# A helical minibinder against a Tc1-like transposase domain

A leucine at the very end of the target chain marks one edge of a largely hydrophobic site on a bacterial Tc1-like transposase DDE domain-containing protein. The site also takes in an N-terminal helix, several strand residues and the surrounding loops. A 64-residue minibinder lays its third helix across this surface, while its second helix meets the target's N-terminal helix.

Target sequence: MKVLKKLLNNEIDHILFQDESIIRDYQALKSTWFEKGHQRIIPTYGKHQGVKLIGTLNYETGEIFCIERKCYDAKVFLEFLNMVVNKYPTGKIAIVLDNARIHHAKLLEDFLNENANRVELIFLPPYSPNLNLIEGLWKWLKEKVVYNVFYSSVKEIRQNVHLFLNEINKYPEKIIDRLCCKL

Starting binder: SPEKEEVARVLKELAEAGRKDEAIRYAEERFERKKQTASGLEYAHLEYFILMVIAITFVALRRQ

A model of the two together, with the target as the first chain:
């Protein structure tokens, strides 16, 4: 109820869906392919290698803002929040996100208090990733960039991920149509 | 669901009319009713839905 009263009293200008995703080769593991000694399987580069993204989808404009980082910790999330506030110099920002521990870190308290008039966090209910509309972006990206595609390195995956993100941002109306369902 | 559609309609109408106190009371009554009958998960989904309806409505109002 406290969040509802804040939203009603402070008017919202920007709704952002926030999430993190690792983009990597989803083909069978190398050891599985070699053990079977048969069909062409696109090799993976290990379970933990990939392009680690953190980003937002703007519900109204369709804008995708996305950065790559080496890990997902509270310092990276705080850095990302500062980038978001700077990206939207005016207006109230509602950020929809999951309940990961890094989103509740004590490190964030000063920032959230200092920016309470600009930033409001809206947490997803448990077990409901489908309610975070940016999940559709990760699905779309994986379908276009990595599904049934062989890459020899993470660097090639990174290049194609960035090419994809840059290209779709030229067409915000298509992003809205594909990702931003109406209530 | 018909319940969510009604909640969205009422909250949207009240917010568009600038009747913030009535929107808050309506939301509080819906939460209290749900609290009596729902699991914690159902309550969390209703809370999320109401928050999203309000947030989207205010963005739409700013564009007009």
């Amino acid at each position: 109820m406290k969040v509802l009263k804040k939203l009603l009293n402070n008017e919202i200008d920007h709704i952002l869906f926030q999430d993190e995703s690792i983009i990597r080769d989803y083909q069978a593991l190398k050891s599985t392919w070699f053990e079977k000694g048969h069909q062409r399987i696109i090799p993976t580069y290990g379970k933990h290698q990939g392009v680690k993204l953190i980003g937002t989808l703007n519900y109204e404009t369709g804008e995708i803002f996305c950065i790559e980082r080496k890990c997902y910790d509270a310092k990276v999330f705080l850095e990302f929040l500062n980038m978001v506030v700077n990206k939207y110099p005016t207006g109230k920002i509602a950020i929809v996100l999951d309940n990961a521990r890094i989103h509740h870190a004590k490190l964030l308290e000063d920032f959230l208090n200092e920016n309470a008039n600009r930033v409001e966090l809206i947490f997803l209910p448990p077990y409901s990733p489908n309610l975070n509309l940016i999940e559709g972006l990760w699905k779309w990206l994986k379908e276009k960039v990595v599904y049934n595609v062989f890459y020899s390195s993470v660097k090639e995956i990174r290049q194609n991920v960035h090419l994809f993100l840059n290209e779709i941002n030229k067409y915000p109306e298509k992003i809205i149509d594909r990702l931003c369902c109406k209530l | 669901s018909p319940e969510k559609e009604e909640v969205a309609r009422v909250l949207k109408e009240l917010a568009e009319a600038g009747r913030k106190d009535e929107a808050i009371r309506y939301a509080e009554e819906r939460f209290e009713r749900k609290k009596q009958t729902a699991s914690g998960l159902e309550y969390a989904h209703l809370e999320y839905f109401i928050l999203m309806v309000i947030a989207i409505t205010f963005v739409a109002l700013r564009r007009q």

All structures and binding outcomes described here come from computation, and none has been measured. Each trial makes one or two swaps in the incumbent, the best design up to that point, and is judged against it.

## The third helix and the surface beneath it

Trial 1 combines L51F and I56E. Binder L51 rests against target V3, L4, L7 and I122, and binder I56 against target I15, Y59 and L183. The model says the pair greatly strengthens the interface, and both swaps are carried forward. F51 exchanges target L4 for I15, while E56 meets target K182 and hydrogen-bonds to the backbone of L183. Either a fuller pocket or a better polar match to the chain end could be responsible.

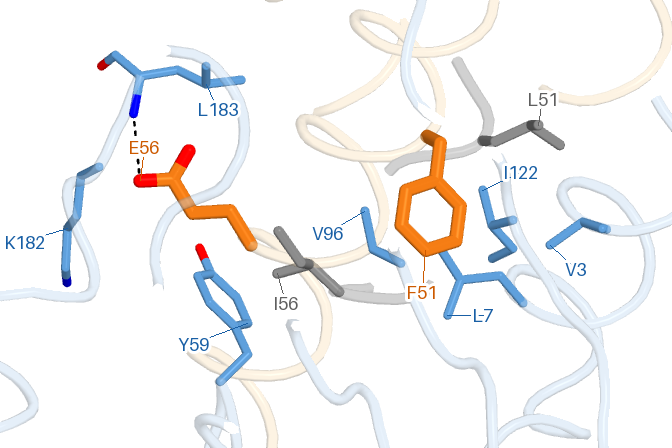
L51F and I56E near target V3, L7, I122, K182 and L183, with old side chains gray, new ones orange and target residues blue. These views use one predicted model apiece and draw its polar contacts as dashes; the discussion ignores those that don't recur across predictions.

Trial 2, Y48F, removes a hydroxyl. Binder Y48 lies against target V96, L124, P125 and L131 and hydrogen-bonds to the L131 backbone. After the swap, predicted affinity is about level with the incumbent, which stays. F48 keeps the same neighbours without the hydrogen bond, suggesting that the hydroxyl adds little.

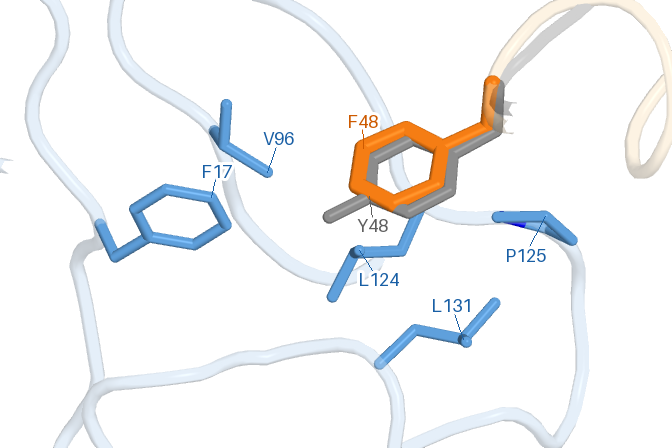
Y48F among target F17, V96, L124, P125 and L131.

Trial 3 makes H45S, where the binder's histidine leans on target P125 and hydrogen-bonds to S128. Modelled binding suffers badly, and the swap is dropped. Serine only grazes P125 and loses the bond to S128. Although polar, it is probably too short to engage this loop.

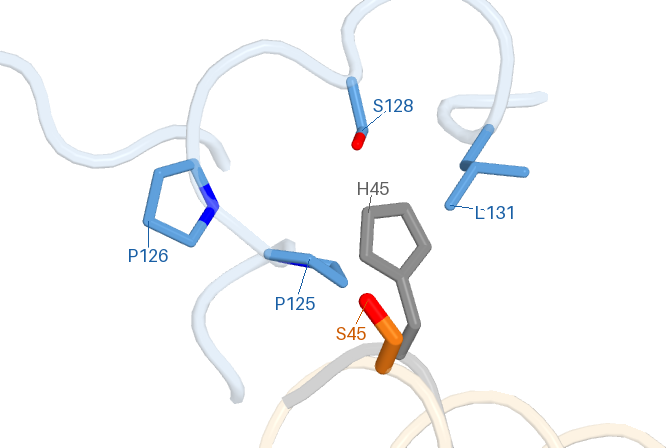
H45S beside target P125, P126, S128 and L131.

Trial 4 pairs A27F in the second helix with M52V in the third. Binder A27 touches target M1, and binder M52 reaches target F17, Y59 and L183. Introducing both is expected to lower binding sharply, so neither is kept. F27 lies against target L8, while V52 retains only L183. The short valine may leave a hydrophobic hollow unfilled, though the added bulk at position 27 could also contribute.

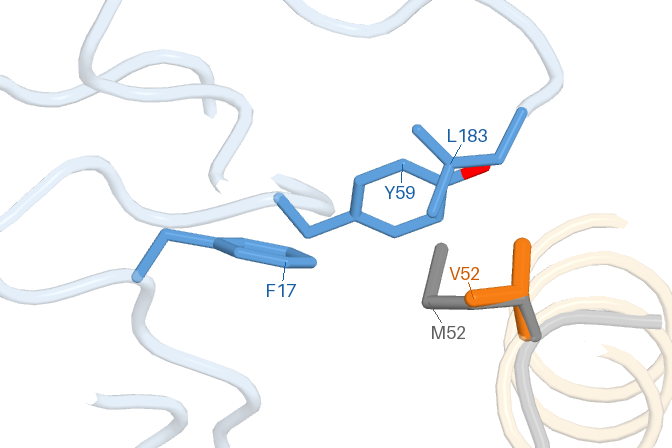
M52V with target F17, Y59 and L183.

## The target's N-terminal helix and adjoining loop

Trial 5 is I24L, at a second-helix position that touches target K5 and L8. Relative to the incumbent, the swap strengthens the predicted association, and it is adopted. L24 touches the same residues, and the salt bridge from binder E28 to target K5 disappears, so the contacts do not explain the gain. Leucine's greater preference for helices is one possible reason.

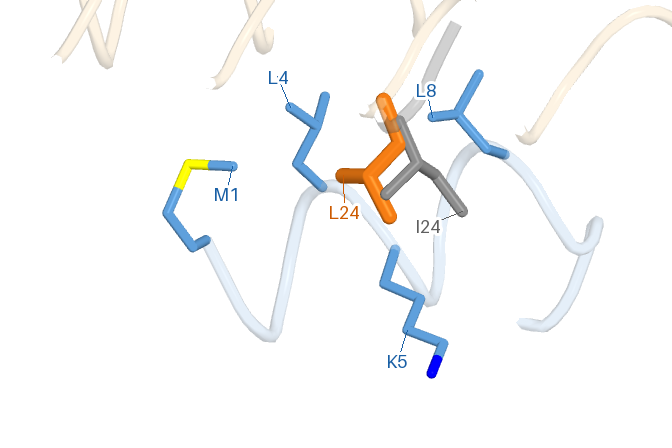
I24L facing target M1, L4, K5 and L8.

Trial 6, F51L, restores the starting residue where the binder's phenylalanine meets target V3, L7, I15 and I122. Computed affinity afterwards is about the same, and F51 stays. Leucine contacts target V3, L4 and L7, while binder Y48 and M52 take up target I122. The pocket appears to accept either hydrophobic residue, which hints that I56E mattered more in trial 1.

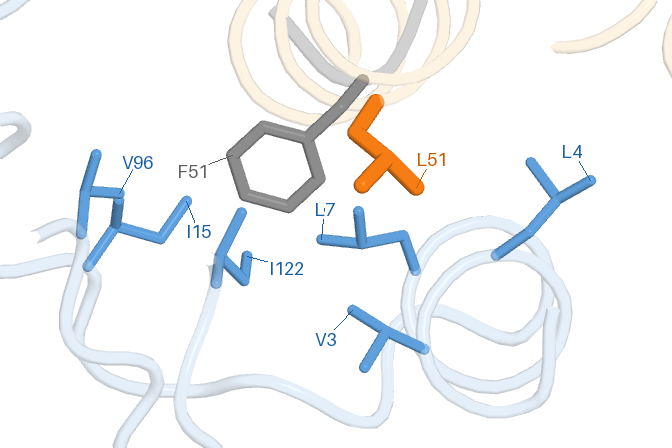
F51L among target V3, L4, L7, I15, V96 and I122.

Trial 7 joins K20T and R62A. Binder K20 only brushes target L8 and N9, whereas binder R62, late in the third helix, hydrogen-bonds to target N10 and the I12 backbone and forms a salt bridge with E60. The model finds the interface about as strong as before, and the incumbent stands. T20 settles against target L8, A62 scarcely reaches E60, and binder R63 gains a hydrogen bond to the backbone of target Y59. The lost polar bonds may be worth little in competition with water, or the new contacts may offset them.

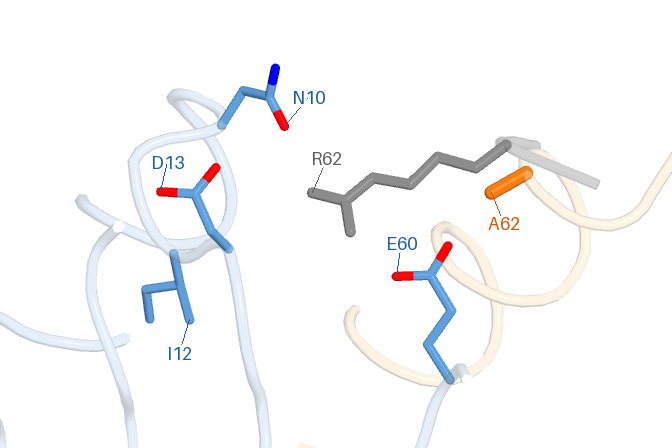
R62A near target N10, I12, D13 and E60.

## The hydrophobic centre and its flanks

Trial 8 makes M52I alone, replacing the binder methionine that spans target F17, Y59 and L183. The binder shows a large predicted loss in affinity, and methionine is retained. Isoleucine keeps F17 and L183 but misses Y59. That contact also lapses harmlessly in trial 6, so the likelier cause is shape: a branched side chain may fit poorly where a long, flexible one fits well. The valine result is consistent with this.

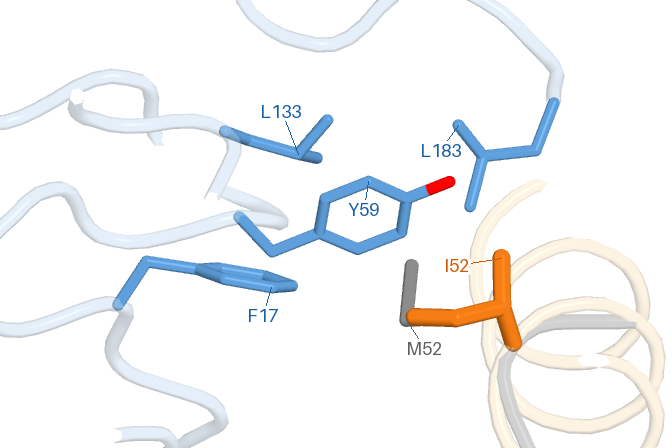
M52I with target F17, Y59, L133 and L183.

Trial 9 combines E28V and L41V, at binder positions touching target M1 and P126 respectively. Predicted binding suffers, and the pair is set aside. V28 still meets M1, but V41 has almost withdrawn from P126. Shorter reach or valine's modest helix propensity could account for the loss, which cannot be assigned to either swap.

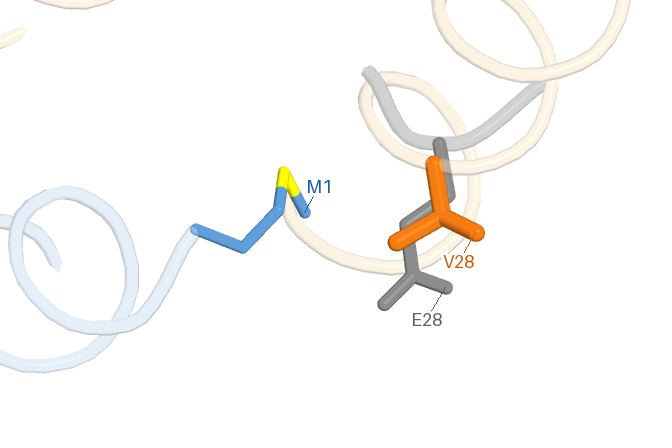
E28V beside target M1.

Trial 10 brings together H45E and M52L. Binder H45 engages target P125 and S128, and binder M52 touches target F17, Y59 and L183. Introducing the pair is predicted to lower binding greatly, leaving the incumbent in place. E45 merely skims the loop, and L52 keeps only F17. Both positions are sensitive to single swaps, so both may contribute here.

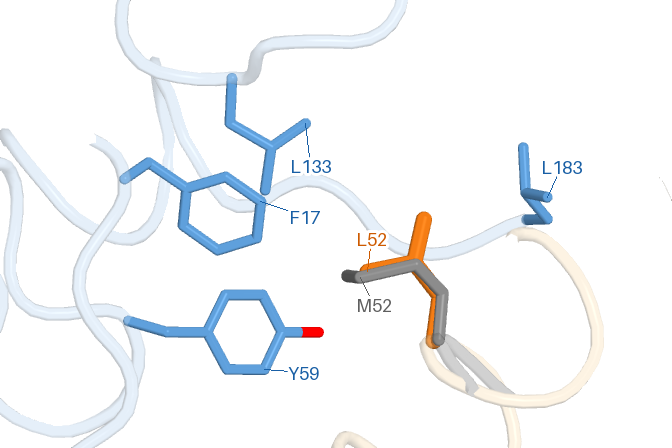
M52L near target F17, Y59, L133 and L183.

Trial 11 places K20I and A23L in the second helix, where K20 lightly touches target L8 and N9 and A23 sits against L8. The modelled association is much weaker than the incumbent's, and both swaps are discarded. Each new side chain contacts target L8, and binder F51 loses target I15, changes that hardly explain so large a drop. Leucine may crowd a space suited to alanine, but that swap is not tested alone.

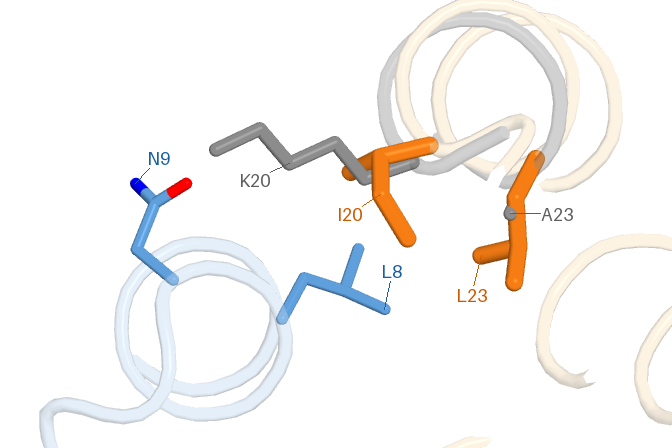
K20I and A23L beside target L8 and N9.

Trial 12 makes Y48E and V59S. Binder Y48 sits among target V96, L124, P125 and L131, while binder V59 touches target Y59 and E60. After these swaps, predicted affinity is far lower, and the incumbent remains. The model cannot place this binder reliably, so its contacts are unknown. A charge in place of a ring in hydrophobic surroundings is plausibly costly, although the serine may share the blame.

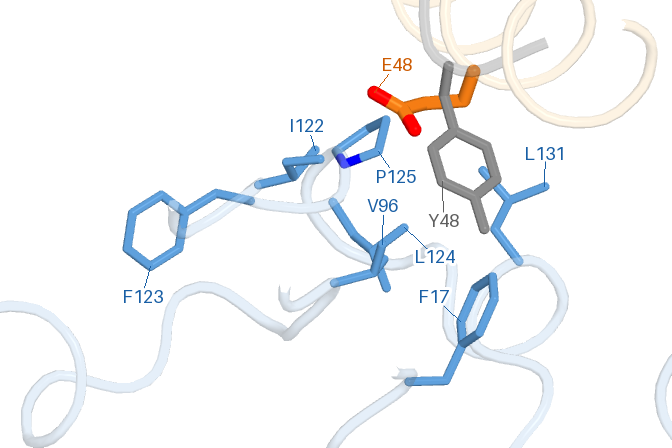
Y48E with target residues including V96, L124, P125 and L131.

## The target's chain ends and outer loops

Trial 13, E56I, reverts the binder glutamate that contacts target K182 and hydrogen-bonds to the L183 backbone. The model says this weakens the interface, so E56 is kept. Isoleucine touches target Y59 and L183 but cannot form the side-chain hydrogen bond. This isolates a benefit of glutamate, probably from that bond and from placing a negative charge near the target's lysine.

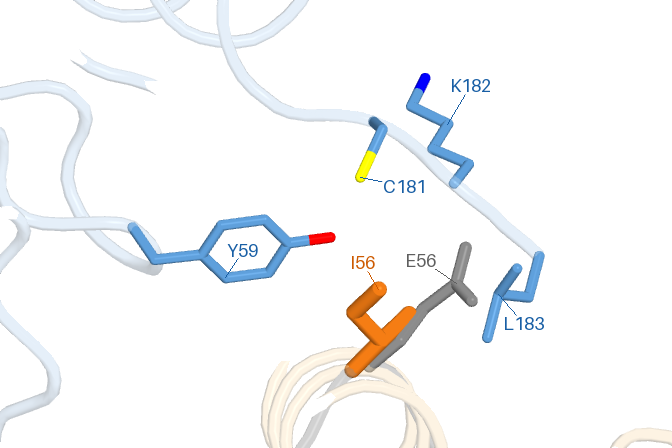
E56I near target Y59, C181, K182 and L183.

Trial 14 combines F31M in the second helix with E47K in the third. Binder F31 touches target M1 and L4, and binder E47 hydrogen-bonds to the M1 backbone. The binder shows a predicted gain in affinity and becomes the incumbent. M31 keeps L4, K47 lies against M1 without the hydrogen bond, and binder F51 shifts from target I15 to V96. The flexible side chains may accommodate the target's N-terminus better, but neither swap can be credited alone.

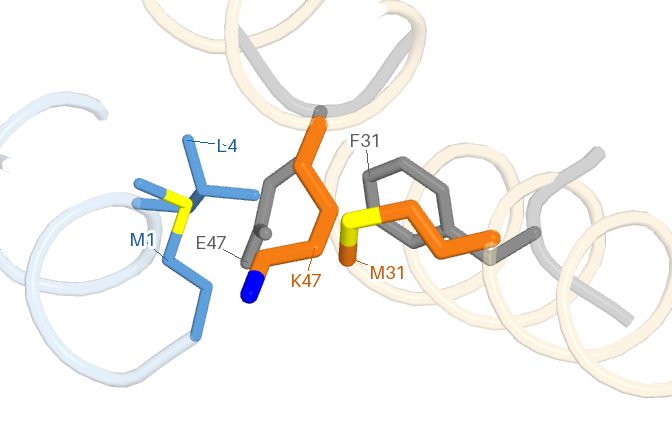
F31M and E47K beside target M1 and L4.

Trial 15 introduces H45W and V59Y. Binder H45 touches target P125 and bonds to S128, while binder V59 lies against target Y59 and E60. Computed binding suffers heavily, and neither swap is kept. Tryptophan contacts target P125, S128 and L131 but loses the hydrogen bond, and the binder's new tyrosine adds target I15. Every replacement tried for H45 loses that bond, making it a plausible cause, though excess bulk at either position may also matter.

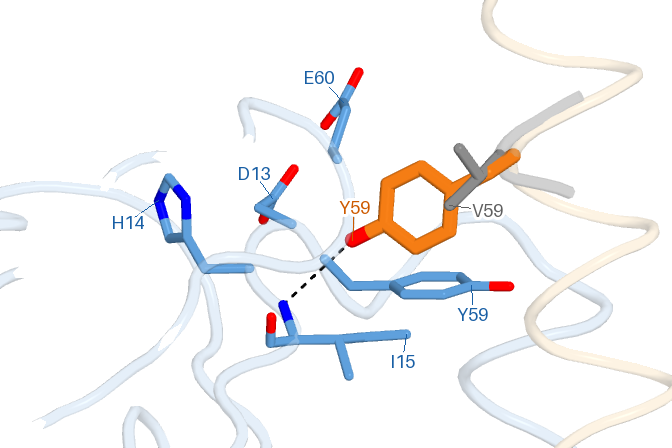
Binder swap V59Y among target D13, H14, I15, Y59 and E60.

## The interface as a whole

The best design is that of trial 14, carrying I24L, F31M, E47K, L51F and I56E. It is predicted to bind far better than the start, and its interface is modelled with confidence.

Final binder: SPEKEEVARVLKELAEAGRKDEALRYAEERMERKKQTASGLEYAHLKYFIFMVIAETFVALRRQ

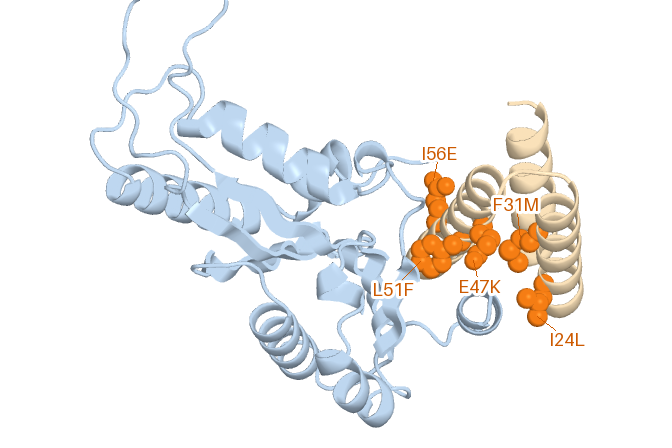
The final complex, with the target pale blue, the binder pale orange and side chains that differ from the start as orange spheres.

The predictions favor a third helix with a hydrophobic centre and well-placed polar residues on either side. Single swaps support binder H45 for the target loop at P125 and S128, flexible M52 beside target F17 and Y59, and E56 at target K182 and L183. Binder position 48 accepts tyrosine or phenylalanine, and position 51 phenylalanine or leucine. Near the target's N-terminus, the predictions prefer binder L24 and the combination of M31 with K47, while binder R62 appears dispensable, at least alongside K20T.

They disfavor serine at binder position 45 and isoleucine at 52 or 56. Paired swaps argue less firmly against the other replacements tried at 45 and 52, a negative charge at 48, larger hydrophobic residues at 23 and 27, valine at 28 and 41, and serine or tyrosine at 59. On this surface, predicted binding seems to depend more on side-chain shape and placement than on added hydrophobic bulk.